# Designing a minibinder against bacterial GTP pyrophosphokinase

Target, bacterial GTP pyrophosphokinase: MLSKAIQIAAYWHAGQVDKSGAPYILHPLRVMMSVEGETDKIVAVLHDVLEDTELTADDLRAHKFSSEIREAVQALTRQTGEDYFDFIARIIPNPIARRVKLADIADNLSPARSSGLNMKLEARYQRARHILLGTLKPQSESAPNPLQEQNANIGKEGK

Starting binder: MTKAQRDLVGIMEFLERLMAEKERELERVKRENPGDIERAREIEQFLKELEKIYRIAEEQLKKLQ

Co-folded model of the target and the binder:
């Protein structure tokens, strides 16, 4: 199943680039390499396909990925108009999605992705990381507090 | 070596191992199930896709050197 997941990610991300102009496929591959075990690696390499491509949840089912894998990839897919920290909060109860999102955030903060960062986006990633590690309670971006004036970019780098 | 270079090397080494595994699977299919032409072609196509990804990572590594 991991080989199939890599093939799907490579096909559907083909031609996509990140903000630095690097081939986008390298991001899900780095995230995959940073997690342990076949299930987590499958979810990691697929984590952006529902958000960034025309691939659907039904397509994942047709490829015979388990309900465990499909649910984790779905949890990692931000819905249109969803508040970012509401999205992070609903990841918490899925242990696979939580581990993959922590790895995703780490990659977004790394030198390979840092050209797409600004102060607002970095603060958003750090806050999300702390929430997922259990050191900070989730709070909607729509709730009043001083941190909300640092509204994060909702592009690919805002995931 | 920087972290970015180590990541690309790690991806390339992983792809090398996966390609070697799939090459062995292809040889087994050809030997044990020679009439299963579709399975052999699926593995060959996947190996071509892995080679493309490997070259992507290799090219990015050259840009960092």
């Amino acid at each position: 199943m991991l080989s199939k997941a890599i093939q799907i990610a490579a096909y559907w991300h083909a031609g996509q680039v990140d903000k630095s102009g690097a081939p986008y496929i390298l991001h899900p591959l780095r995230v995959m390499m940073s997690v342990e075990g076949e299930t987590d690696k499958i979810v990691a390499v697929l984590h952006d396909v529902l958000e960034d491509t025309e691939l659907t949840a039904d397509d994942l089912r047709a490829h015979k990925f388990s309900s465990e894998i499909r649910e984790a990839v779905q949890a990692l897919t931000r819905q249109t108009g969803e508040d970012y920290f509401d999205f992070i909060a609903r990841i918490i109860p899925n242990p696979i999605a939580r581990r993959v999102k922590l790895a995703d955030i780490a990659d977004n903060l790394s030198p390979a992705r840092s050209s797409g960062l600004n102060m607002k986006l970095e603060a958003r990633y750090q806050r999300a990381r702390h929430i997922l590690l259990g050191t900070l309670k989730p709070q909607s971006e729509s709730a009043p507090n001083p941190l909300q004036e640092q509204n994060a970019n909702i592009g690919k780098e805002g995931k | 070596m920087t972290k970015a270079q180590r990541d690309l090397v790690g991806i390339m080494e992983f792809l090398e191992r996966l390609m070697a595994e799939k090459e062995r699977e292809l040889e087994r299919v050809k030997r044990e199930n020679p009439g299963d032409i579709e399975r052999a072609r699926e593995i060959e196509q996947f190996l071509k896709e892995l080679e493309k990804i490997y070259r992507i990572a290799e090219e990015q590594l050259k840009k960092l050197q």

Every structure and every effect on binding described here is computed, not measured.

## Round 1

Problem: What does I53W do in the binder's second helix?

Solution: Predicted affinity is lower, so the starting design remains the parent sequence. Ile53 rests against target Ala10. Tryptophan leaves the binder without a reliable placement, perhaps for lack of room.

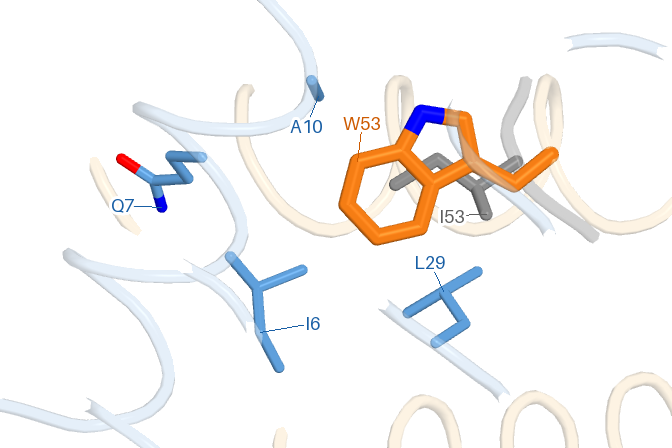
I53W near target Ile6, Gln7, Ala10 and Leu29, with the old side chain gray, the new orange and target residues blue. Dashes in these pictures mark polar contacts in a single prediction; the text follows the consensus of the predictions, so the two can differ.

## Round 2

Problem: How does L50P fare in the same helix?

Solution: It lowers predicted affinity and is dropped. Leu50 only grazes target Ile6, so the uncertain docking with proline probably reflects disruption of the helical backbone.

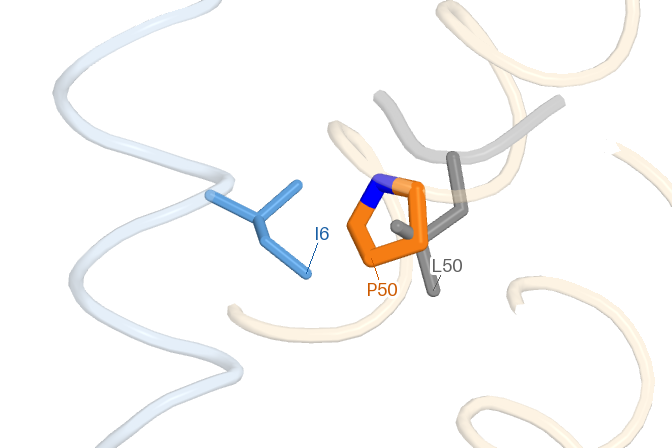
L50P beside target Ile6.

## Round 3

Problem: What follows from A57M, further along that helix?

Solution: Predicted affinity is much lower. Ala57, which stays, lightly touches target Leu26. Methionine yields no dependable complex, suggesting a gap too narrow for a long side chain.

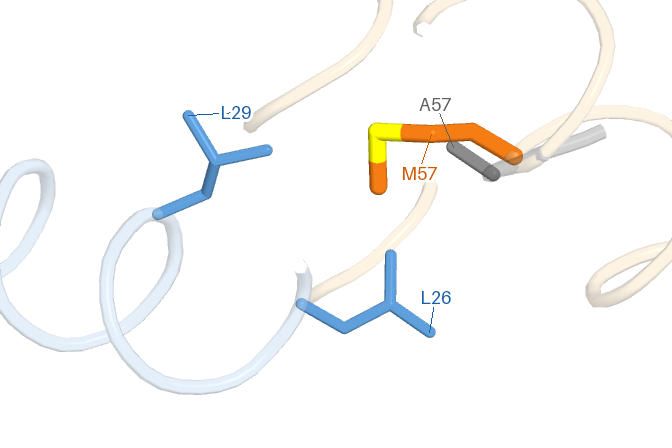
A57M with target Leu26 and Leu29.

## Round 4

Problem: What is the effect of F46L in the second helix?

Solution: The replacement gives far lower predicted affinity and is discarded. Phe46 lies against target Ser3 and Gln7, while the leucine variant has no clear placement. A flat ring may cover this surface better.

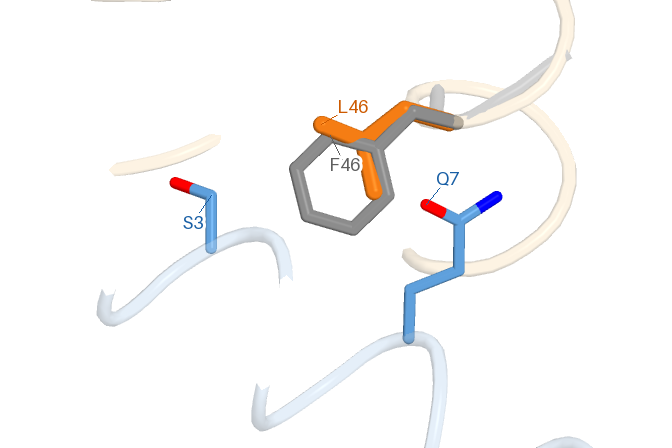
F46L overlaid on the parent's pose, with target Ser3 and Gln7.

## Round 5

Problem: How does I11F fare in the binder's first helix?

Solution: Predicted affinity is sharply lower, so Ile11 stays. It nestles against target Leu29 and Arg30. Docking becomes uncertain with phenylalanine, whose rigid ring may fit poorly there.

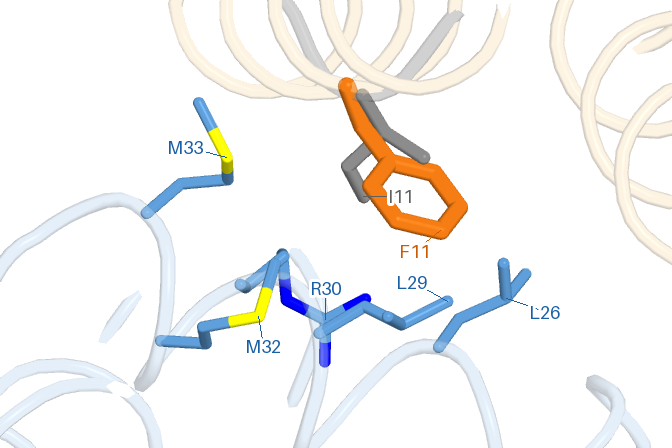
I11F overlaid on the parent's pose, with target Leu26, Leu29, Arg30, Met32 and Met33.

## Round 6

Problem: What about I11M at the same position?

Solution: This gives lower predicted affinity and is set aside. Isoleucine's packing against target Leu29 and Arg30 gives way to an unreliable pose. Both substitutes are hydrophobic, so isoleucine's compact, branched shape seems to matter.

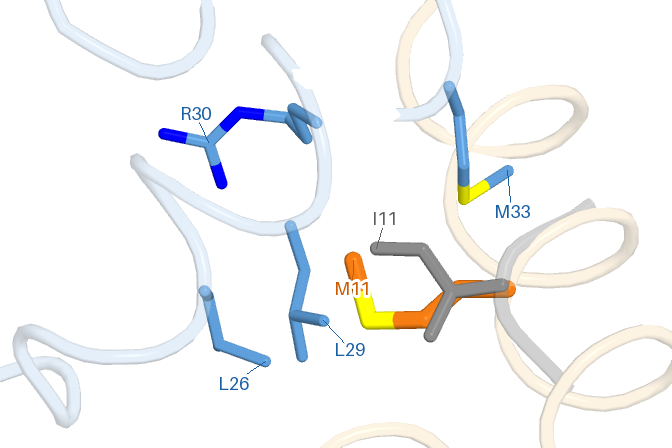
I11M with target Leu26, Leu29, Arg30 and Met33.

## Round 7

Problem: What does L8W do, one turn earlier?

Solution: Predicted affinity is far lower, and Leu8 is retained. Leucine makes a hydrophobic contact with target Leu26. Tryptophan prevents a convincing fit, possibly through crowding.

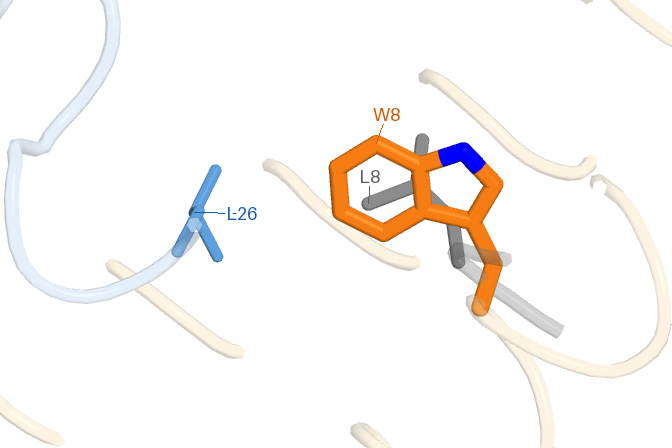
L8W beside target Leu26.

## Round 8

Problem: How does the design respond to F14L in the first helix?

Solution: Its predicted affinity is lower, so Phe14 stays. The ring meets target Ile6, Met32 and Met33. Leucine leaves docking uncertain and may be too small to span this hydrophobic patch.

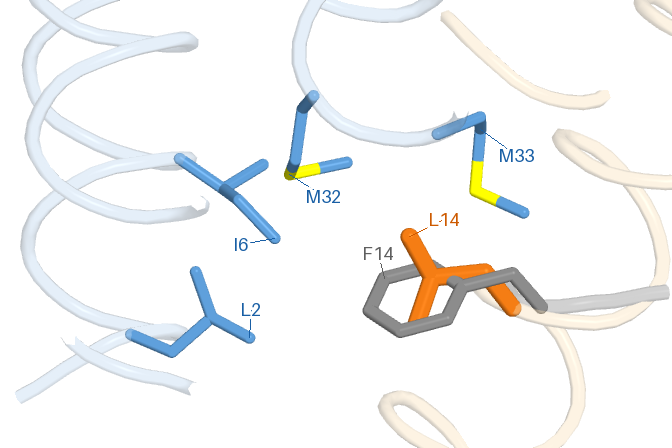
F14L with target Leu2, Ile6, Met32 and Met33.

## Round 9

Problem: What comes of I56W in the second helix?

Solution: Much lower predicted affinity rules it out. Ile56 sits against target Pro23 and Leu26, where a loop meets a helix. Tryptophan gives no trustworthy pose, plausibly because of its bulk.

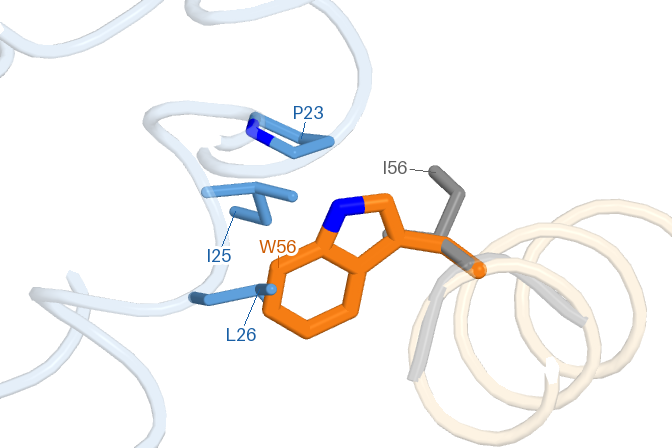
I56W overlaid on the parent's pose, with target Pro23, Ile25 and Leu26.

## Round 10

Problem: What does D7Y do early in the first helix?

Solution: Predicted affinity is far lower, and Asp7 remains. It lies against target Arg30, near the like-charged target Asp107. Tyrosine removes that repulsion, yet docking becomes unreliable. A small acidic residue may suit the neighboring arginine better.

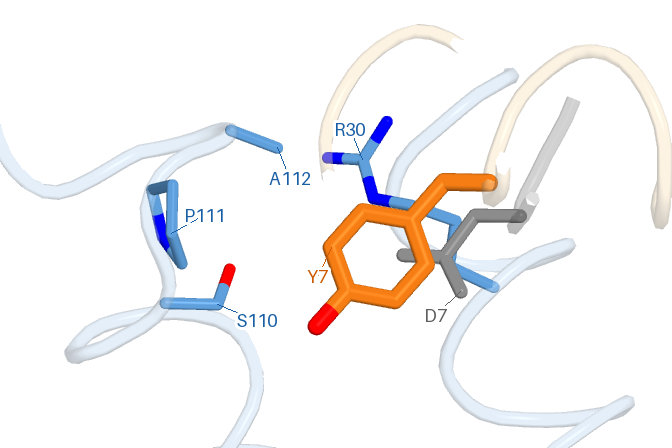
D7Y with target Arg30, Ser110, Pro111 and Ala112.

## Round 11

Problem: How does the first-helix charge reversal E16K fare?

Solution: Predicted affinity is higher, and E16K joins the parent sequence. Neither glutamate nor lysine touches the target consistently, so contacts do not explain the gain.

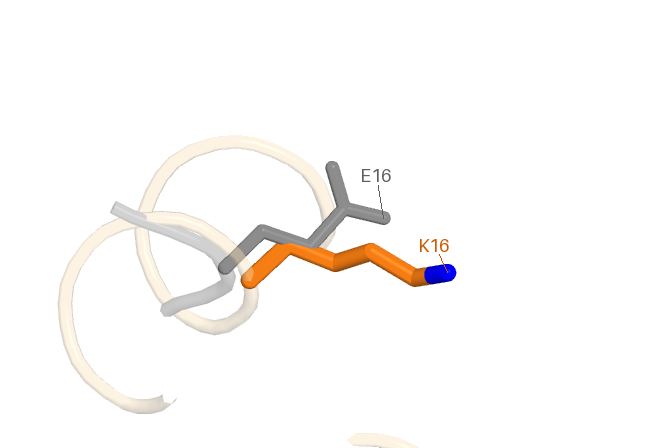
E16K, with no target residue close enough to draw.

## Round 12

Problem: What follows from L18Y in the first helix?

Solution: Predicted affinity is lower, so Leu18 stays. Leucine merely brushes target Ser3 and Ile6. Tyrosine hydrogen-bonds to that serine's backbone and presses against the isoleucine, while binder Lys3 gains contact with target Ser110. These added contacts leave the loss unexplained.

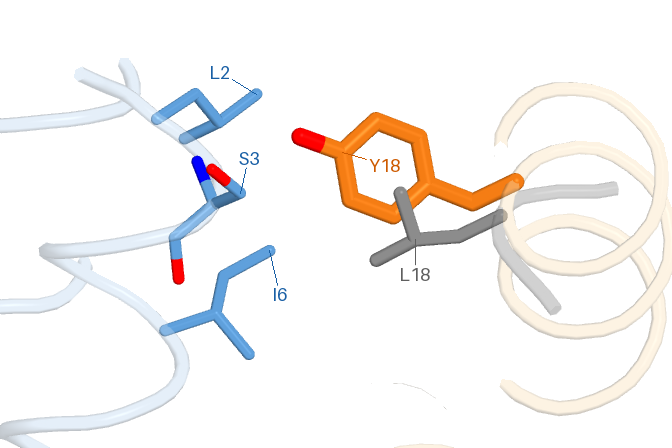
L18Y with target Leu2, Ser3 and Ile6.

## Round 13

Problem: What is the effect of A57R in the second helix?

Solution: It makes predicted affinity much lower and is rejected. Alanine's light touch on target Leu26 gives way to uncertain docking. As with methionine, size is the likely obstacle.

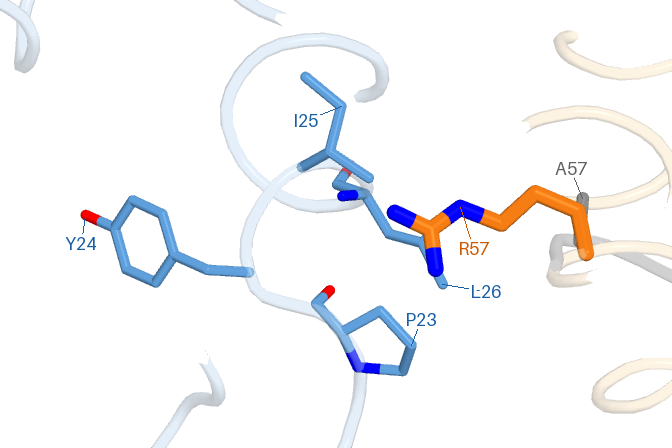
A57R overlaid on the parent's pose, with target Pro23, Tyr24, Ile25 and Leu26.

## Round 14

Problem: What does E49N do in the second helix?

Solution: Predicted affinity is much higher, and the parent sequence takes on E49N. Glu49 has no lasting target contact, whereas Asn49 lies against target Gln7 and hydrogen-bonds to it. The shorter, neutral amide can both donate and accept hydrogen bonds, which may suit glutamine. Elsewhere, binder Phe14 trades target Ile6 for Leu2, binder Ile53 gains target Ile6, and binder Phe46 loses target Ser3.

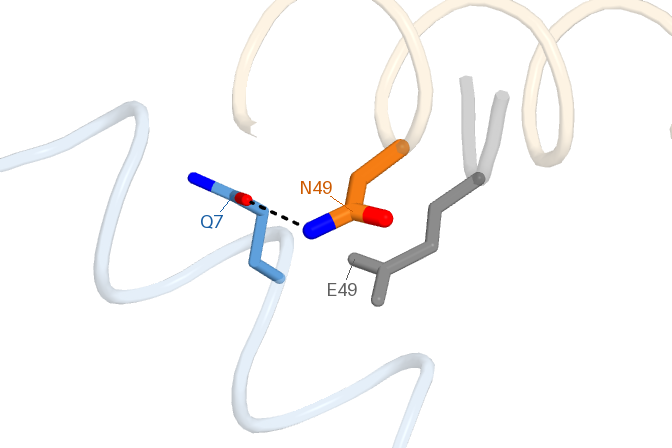
E49N beside target Gln7.

## Round 15

Problem: How does I56Q fare in the same helix?

Solution: Higher predicted affinity carries it into the parent sequence. Ile56 contacts target Pro23, Ile25 and Leu26, while Gln56 keeps only the proline. Binder Lys22 gains a hydrogen bond to target Ser3, and binder Phe14 and Leu18 settle against target Ile6. These gains may outweigh the losses, which include binder Leu8 on target Leu26, binder Phe14 on target Leu2, and the hydrogen bond from binder Asn49 to target Gln7.

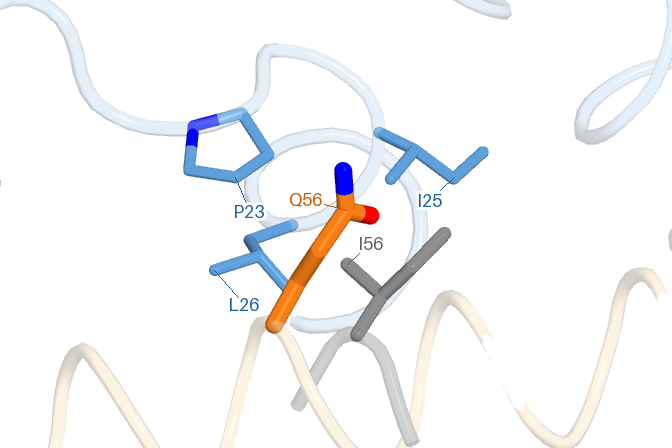
I56Q with target Pro23, Ile25 and Leu26.

## Round 16

Problem: What comes of K22L in the first helix?

Solution: Predicted affinity is far lower, so Lys22 stays. Its amine hydrogen-bonds to target Ser3. Nonpolar leucine only skims the serine, and the missing bond is the likely cost.

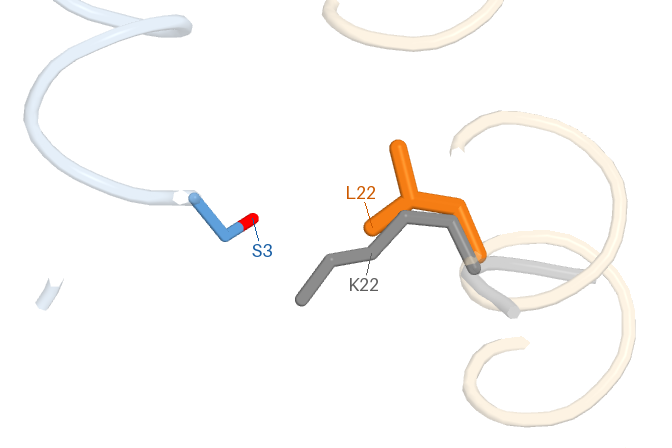
K22L beside target Ser3.

## Round 17

Problem: What about K22T at the same position?

Solution: It too gives much lower predicted affinity and is dropped. Threonine loses the bond to target Ser3 and makes no persistent contact, suggesting that this position needs reach as well as polarity.

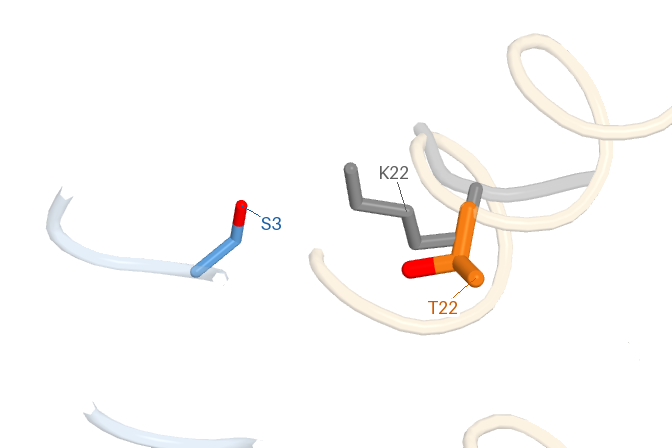
K22T beside target Ser3.

## Round 18

Problem: What does Q60E do late in the second helix?

Solution: Predicted affinity is essentially unchanged, and the parent sequence keeps Gln60. Both side chains rest on target Ala22 and Pro23, so shape may matter more than charge here.

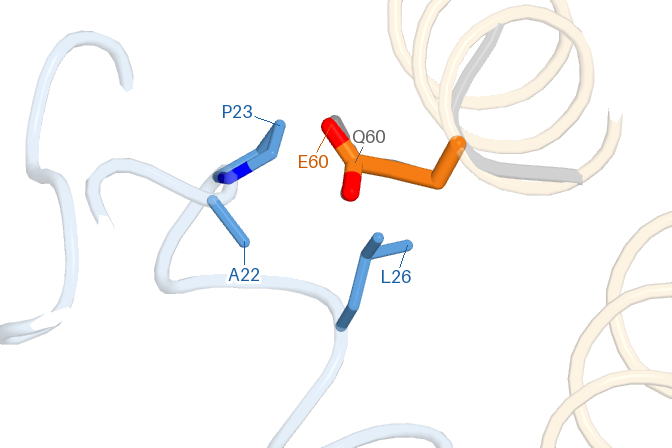
Q60E with target Ala22, Pro23 and Leu26.

## Round 19

Problem: How does I53W fare in the current parent sequence?

Solution: Predicted affinity is far lower, and Ile53 stays. It now contacts target Ala10 and Ile25. Tryptophan again leaves the binder's placement unresolved, consistent with limited space in both backgrounds.

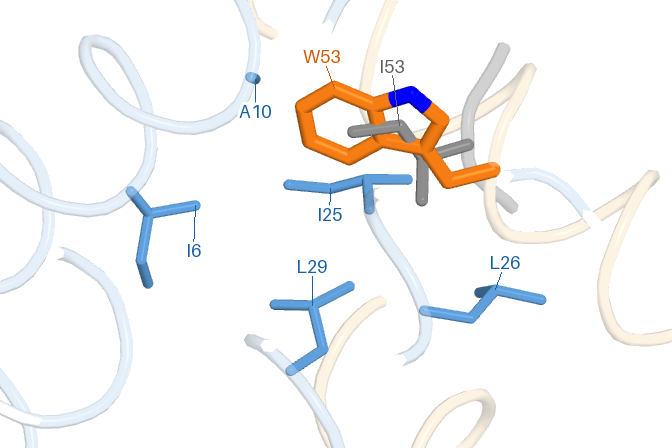
I53W with target Ile6, Ala10, Ile25, Leu26 and Leu29.

## What this target wants from a binder

The best design carries E16K/E49N/I56Q. Its predicted affinity is much higher than the starting binder's, and its interface is modelled with confidence.

Final binder: MTKAQRDLVGIMEFLKRLMAEKERELERVKRENPGDIERAREIEQFLKNLEKIYRQAEEQLKKLQ

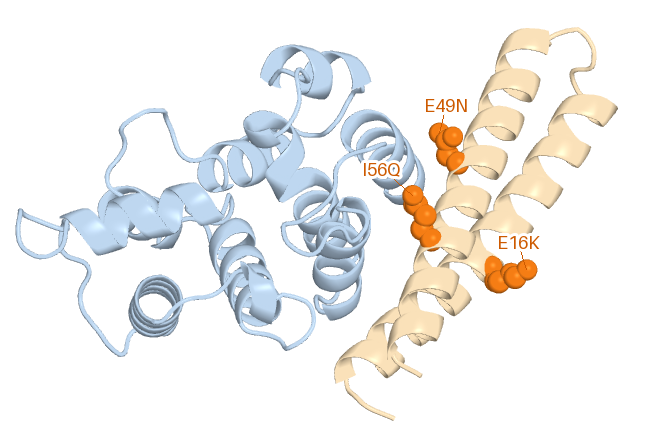
The final complex, with the target pale blue, the binder pale orange and side chains that differ from the start as orange spheres.

The predictions favor a closely fitted hydrophobic core. Branched binder residues Ile11 and Ile53 meet target Leu29 and Arg30, and Ala10 and Ile25, respectively. Aromatic binder Phe14 covers target Ile6, Met32 and Met33, and binder Phe46 covers target Ser3, Ile6 and Gln7. Leucine is preferred at binder positions 8 and 18, and small alanine at 57.

Around this core they favor polar binder residues: long Lys22 reaching target Ser3, Asp7 beside target Arg30, Gln56 on target Pro23, and glutamine or glutamate at 60. Binder Asn49 and Lys16 are also favored, although the former's hydrogen bond does not persist and contacts do not explain the latter's benefit. Binder Glu42 forms a salt bridge with target Lys4 and a hydrogen bond to target Gln7, but its contribution is untested.

The predictions argue against extra bulk at binder positions 7, 8, 11, 18, 53, 56 and 57, against shrinking either phenylalanine to leucine, against a short or nonpolar residue at 22, and against proline at helical position 50.